# Recognition of a bacterial toxin by a nanobody

The surface covered by the nanobody was mostly helical, with a short strand and loop near the target's N terminus. It mixed charged side chains, mainly acidic, with aromatic rings and leucines. The target was a toxin from Gammaproteobacteria, possibly a single domain of it.

Target sequence: MSEYRLSEAAEQDLRDMYEFGFREFGELQADQFYNKLFDRIELMIDSPMLGKAADEIYPGLRRFEFTPYVVFYQIKDYGIYVLRLLRQSQIVKARHFETSLESDS

Starting nanobody: EVQLQASGGGFVQPGGSLRLSCAASGYLGGYPYMGWFRQAPGKEREFVSAIKRSSSSETYYADSVKGRFTISRDNSKNTVYLQMNSLRAEDTATYYCAPALYPTYRGGTVGYDYWGQGTQVTVSS

All structures, and all judgments of whether binding rose, fell or held, were computed rather than measured. Residues are numbered sequentially along each chain, not by an antibody scheme. Every mutation was made in the binder and compared with the working design, the best up to that point.

## Y33L, Y102W and G111F

In the Y33L, Y102W and G111F variant, predicted recognition of the target was poorer. Binder Y102, in CDR3, had rested against target L6 and F38 and hydrogen-bonded to E11. Y33 in CDR1 had only grazed target Y34 and N35, and G111 had no lasting contact. The variant could not be placed reliably, leaving the cause unresolved, and the starting nanobody remained the working design.

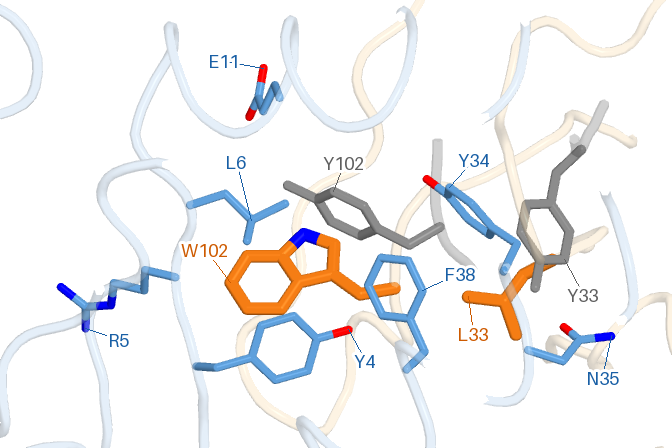
Y102W and Y33L near target L6, E11, Y34, N35 and F38, with old side chains in gray, new ones in orange and target residues in blue. Each close-up shows one of several predicted models, with close polar atoms joined by dashes; the discussion ignores those that don't recur across predictions.

## L101I

Under L101I, predicted affinity went down, and the mutation was set aside. The CDR3 leucine had lain against target E11 and R15, its backbone hydrogen-bonded to Y34. Isoleucine is equally hydrophobic but branches closer to the backbone, which may have suited these particular surroundings less well. No dependable complex emerged to confirm this.

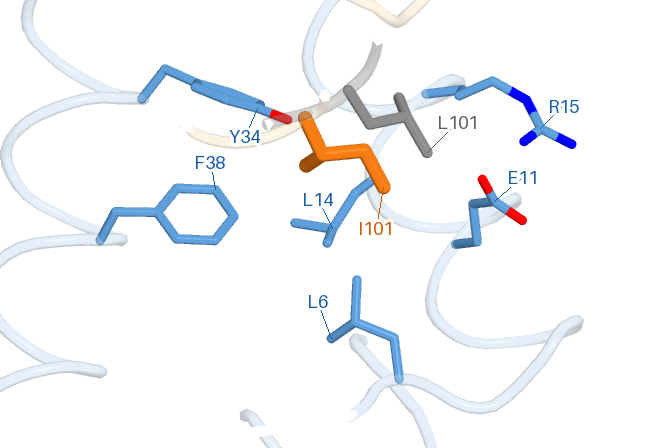
L101I among target E11, L14, R15, Y34 and F38.

## Y31S and L101D

Y31S with L101D weakened predicted affinity and was not kept. Binder Y31, in CDR1, had leaned on target R15. Serine removed that ring, while aspartate put a negative charge where leucine had touched the acidic target residue E11. Either could have been costly, but the variant's position on the target was uncertain.

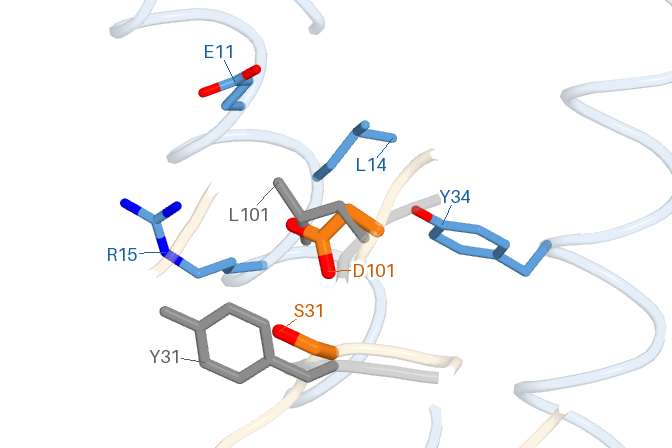
L101D and Y31S, laid onto the earlier design's pose, with target E11, L14, R15 and Y34.

## L101I, Y102R and T104S

Following L101I, Y102R and T104S, the binder was predicted to bind more tightly, and this became the working design. I101 kept the leucine's contacts and also reached target F38. R102 stayed against F38, gave up target L6 and E11, and hydrogen-bonded to N35, which binder K52 released. S104 lost threonine's faint touch on target Y4. In CDR1, Y27 gained a hydrogen bond to target E19, and the G29 backbone gained one to R15.

Since L101I alone had been unfavorable, its value evidently depended on its neighbors, or the other two mutations outweighed it.

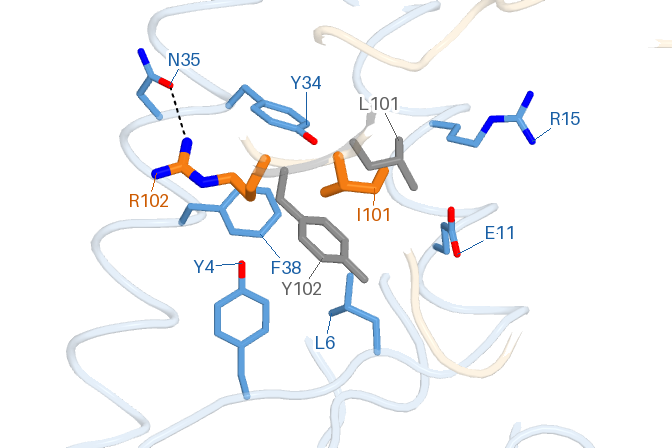
L101I and Y102R beside target E11, R15, Y34, N35 and F38.

## Y27F, P32S and K52R

For the modelled complex, Y27F, P32S and K52R together were strongly affinity-reducing, and were dropped. Phenylalanine lacked the hydroxyl with which Y27 could bond to target E19. Serine replaced a rigid proline seated against target Y18 and Y34, and arginine reshaped the CDR2 side chain that formed a salt bridge with target D31. No reliable binding mode was found, so these effects could not be separated.

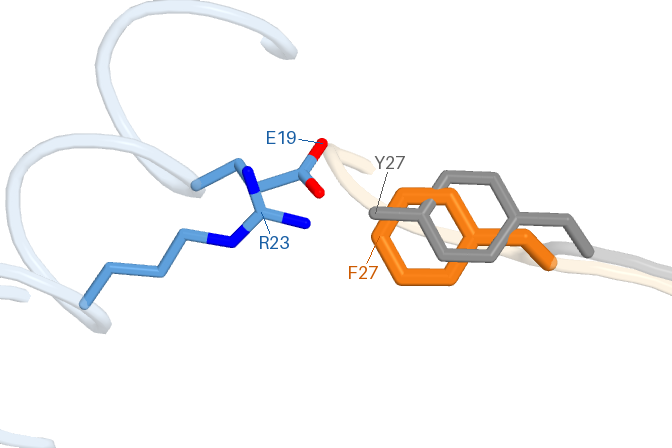
Y27F, laid onto the earlier design's pose, near target E19 and R23.

## G29P and R102Y

When the binder was modified by G29P and R102Y, its predicted affinity fell sharply, and neither was retained. Proline restricts the backbone and has no amide hydrogen, so it may have disturbed the hydrogen bond from G29 to target R15. Tyrosine displaced the arginine that engaged target N35 and F38, restoring a pairing with I101 that had already fared poorly. The new contacts could not be established.

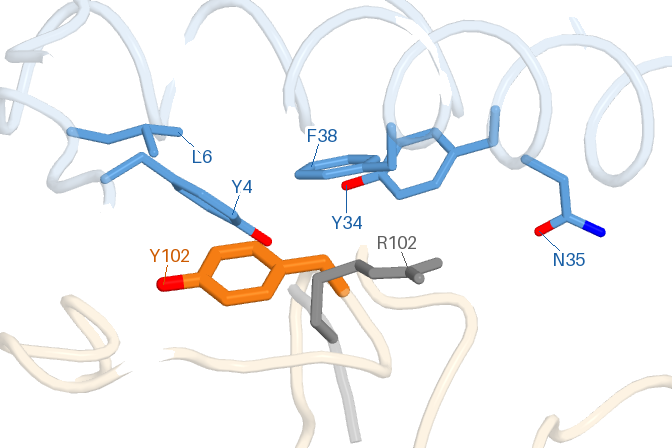
R102Y near target Y4, L6, Y34, N35 and F38.

## S55G

In the S55G variant, predicted recognition was far better, and it became the working design. This CDR2 serine had hydrogen-bonded to target E27 through both side chain and backbone. Glycine kept the backbone bond, binder S54 eased away from E27, and binder K52 gained a salt bridge to it. Removing the side chain probably gave the loop room or flexibility to bring the lysine to the carboxylate, trading a neutral hydrogen bond for a charged pair.

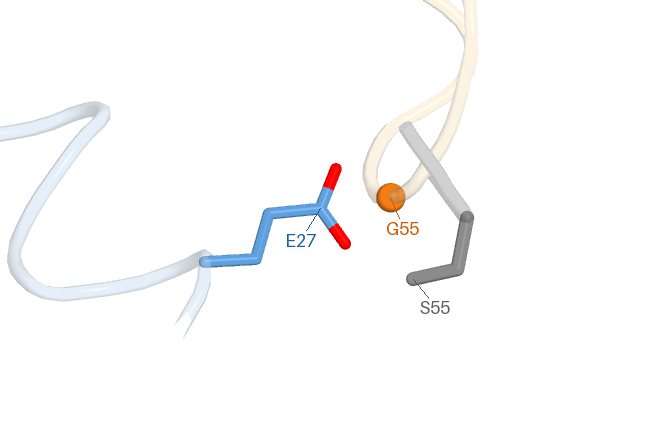
S55G beside target E27.

## V110G and Y112R

Under V110G and Y112R, predicted affinity held about steady, so the working design was unchanged. Glycine lost the contact that V110 in CDR3 had made with target E8, while binder I101 picked up target L14. Neither tyrosine nor arginine at 112 engaged the target consistently. The valine's contact appeared dispensable or readily compensated.

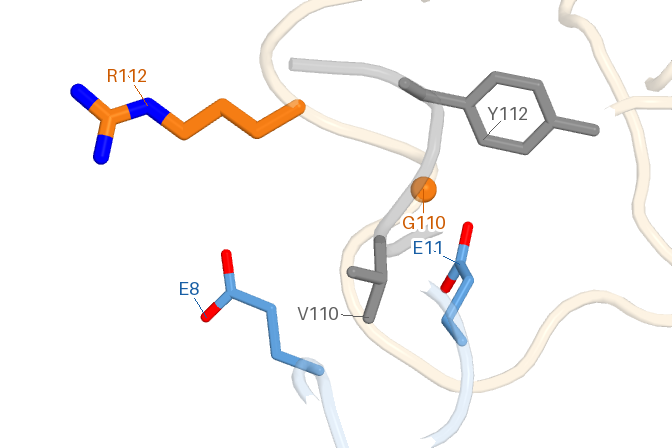
V110G and Y112R with target E8 and E11.

## Y105D, G108D and V110G

The combination of Y105D, G108D and V110G greatly weakened predicted affinity and was discarded. Binder Y105, in CDR3, had stretched along target Y4, R5 and L6 and hydrogen-bonded to the L6 backbone. Aspartate kept none of this, and D108 brought a like charge close to target E11.

The G110 backbone bonded to target R15 as binder G29 let go, and binder R102 switched from target N35 to Y4. With V110G already tolerated, the lost ring was a likely cause, perhaps compounded by charge repulsion.

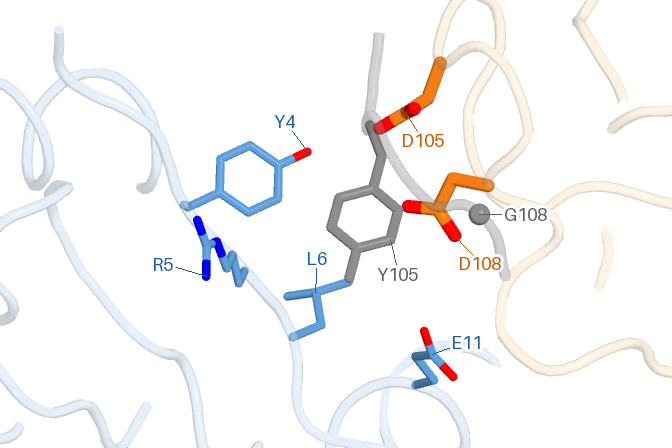
Y105D and G108D near target Y4, R5, L6 and E11.

## Y31F, G55S and Y105S

Following Y31F, G55S and Y105S, the binder was expected to bind far less tightly, and none was carried forward. F31 still lay against target R15 and added E11, but S55 only brushed target E27, and S105 left the strand for a glancing contact with target M1. The binder shifted, losing its hydrogen bonds from G29 to target R15 and from R102 to target N35. Reversing the favorable glycine and removing the tyrosine at 105 both plausibly contributed.

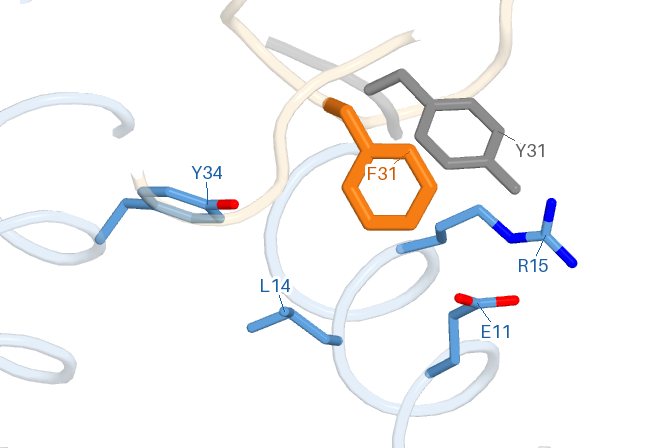
Y31F among target E11, L14, R15 and Y34.

## Y31R and R106E

In the modelled complex, Y31R with R106E was a strongly affinity-reducing change, and the working design stood. Arginine at 31 replaced a ring lying against target R15, inviting repulsion. R106 in CDR3 had formed a salt bridge with target E3 while sitting near R5, so glutamate reversed both an attraction and a repulsion. Without a trustworthy placement, these explanations remained tentative.

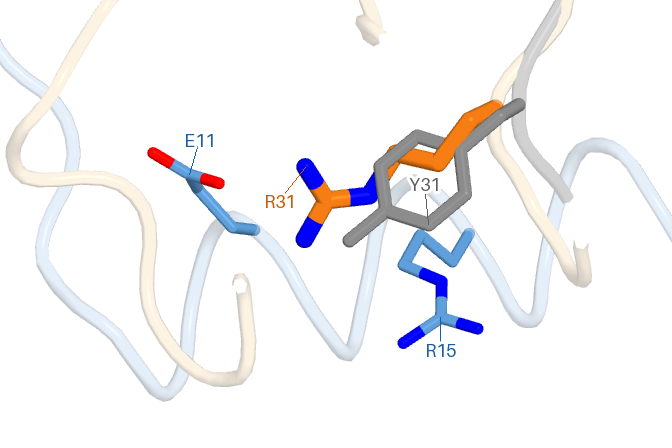
Y31R, laid onto the earlier design's pose, near target E11 and R15.

## S54V and R102Y

With S54V and R102Y, predicted affinity fell steeply, and both were set aside. Valine had no hydroxyl to continue the hydrogen bond from S54 in CDR2 to target E27. Tyrosine again replaced the arginine at target N35 and F38. The complex could not be modelled with confidence, although every design pairing I101 with Y102 had fared poorly.

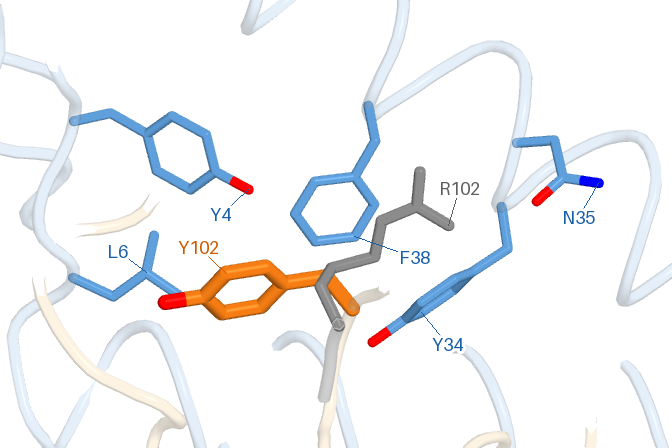
R102Y with target Y4, L6, Y34, N35 and F38.

## S54T and R102H

In the S54T and R102H variant, predicted recognition was better, and it became the working design. Threonine, shaped like valine but bearing a hydroxyl, preserved the hydrogen bond to target E27. Histidine gave up target N35 and settled against Y34 and F38, where a compact ring may have fitted well.

Binder I101 moved from target F38 to L14, while binder S104 and the Y105 backbone gained hydrogen bonds to target Y4. Neither mutation was tested alone.

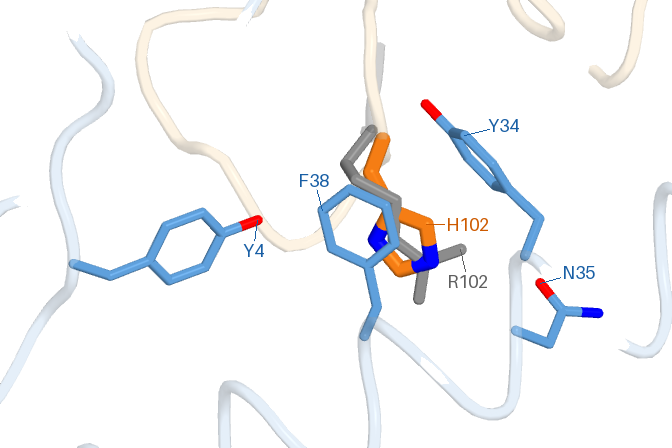
R102H beside target Y4, Y34, N35 and F38.

## T54S, G108D and V110G

Under T54S, G108D and V110G, predicted affinity stayed about level, and the working design was kept. Serine still bonded to target E27, and D108 only skimmed E11. By now V110 had been touching target L6, E8 and E11; glycine retained just its backbone bond to E11. Binder T109 and G111 also lost hydrogen bonds to E11.

The contacts did not explain why these losses cost so little. The result did suggest that histidine mattered more than threonine in the preceding gain, and that D108 could be tolerated.

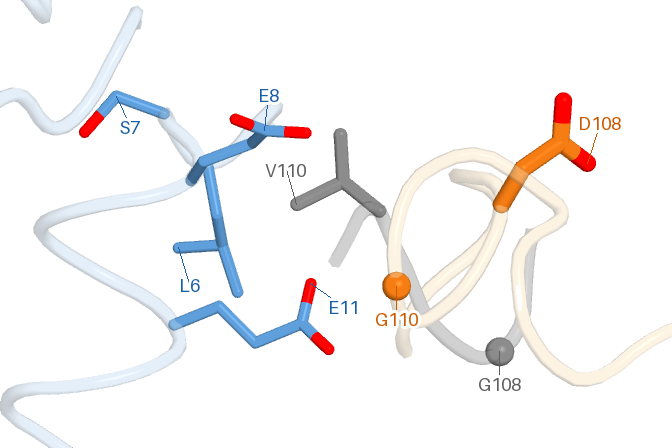
V110G and G108D near target L6, S7, E8 and E11.

## H102R, T109P and V110G

Together, H102R, T109P and V110G weakened predicted affinity and were not adopted. Arginine regained target N35 and kept F38 but lost Y34. Proline abolished the hydrogen bond from T109 to target E11, and G110 scarcely reached target E8. Binder S104 and Y105 lost their hydrogen bonds to target Y4. Because losses around E11 had just been tolerated, removing histidine or stiffening the loop with proline seemed the likelier cause.

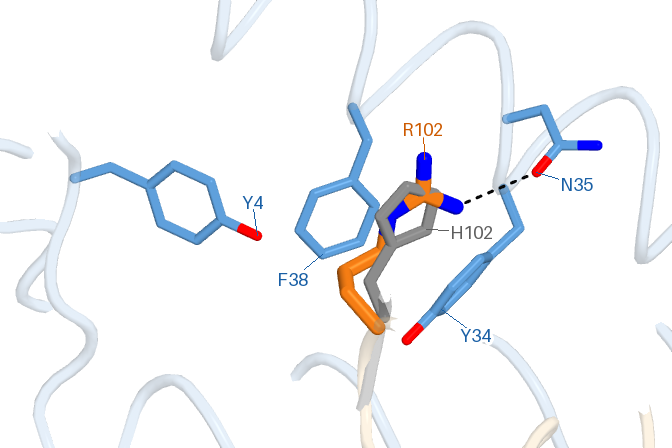
H102R beside target Y4, Y34, N35 and F38.

## G55V and S104Y

Following G55V and S104Y, predicted binding was far weaker, and the working design stood. V55 lost the backbone bond to target E27, and binder K52 lost both its salt bridge to E27 and a hydrogen bond to target Y18. Y104 gave up serine's bond to target Y4 without finding a stable partner, and binder H102 left target Y34. The CDR2 losses fitted a preference for glycine at 55, although the bulky tyrosine may have shared responsibility.

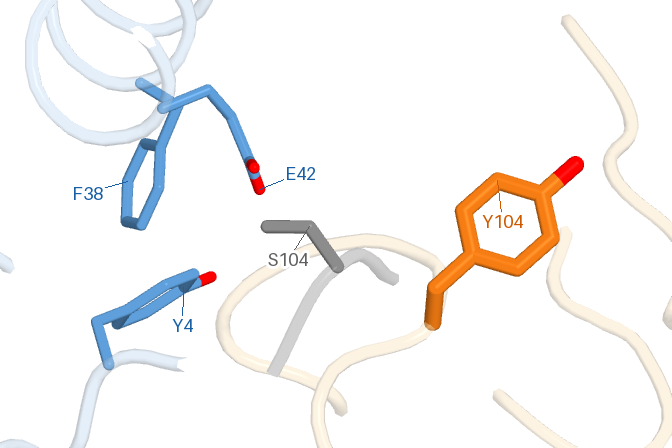
S104Y near target Y4, F38 and E42.

## The resulting nanobody

The best design overall carried S54T, S55G, L101I, Y102H and T104S. It was predicted to bind far better than the starting nanobody, with moderate confidence in the modelled interface.

Final sequence: EVQLQASGGGFVQPGGSLRLSCAASGYLGGYPYMGWFRQAPGKEREFVSAIKRTGSSETYYADSVKGRFTISRDNSKNTVYLQMNSLRAEDTATYYCAPAIHPSYRGGTVGYDYWGQGTQVTVSS

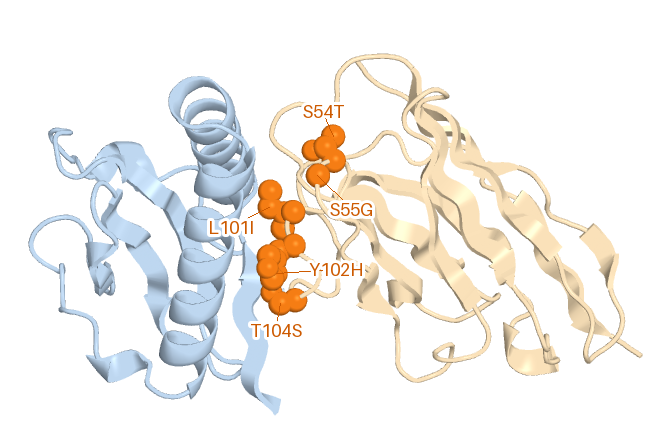
The whole final complex, with the target in pale blue, the binder in pale orange and side chains that differ from the start as orange spheres.

## What the target asked of a binder

In CDR2, the predictions favored a lysine at 52 bridging target E27 and D31, a small hydroxyl side chain at 54, and glycine at 55, the only gain traced to a single mutation.

In CDR3, they favored a hydrophobic residue at 101 against target E11 and L14, with isoleucine succeeding only alongside other changes. Histidine at 102 suited target Y34 and F38, while serine at 104 and tyrosine at 105 held the target's strand. Positions 108, 110 and 112 appeared more forgiving.

In CDR1, the favored designs kept Y27 at target E19, G29 and Y31 at target R15, and P32 against target Y18 and Y34.

The predictions argued against a side chain at 55, tyrosine at 102 beside I101, loss of the ring at 105, proline at 29 or 109, and like charges facing each other at 31 or 101. Most of these warnings came from combined mutations, so each is less certain individually.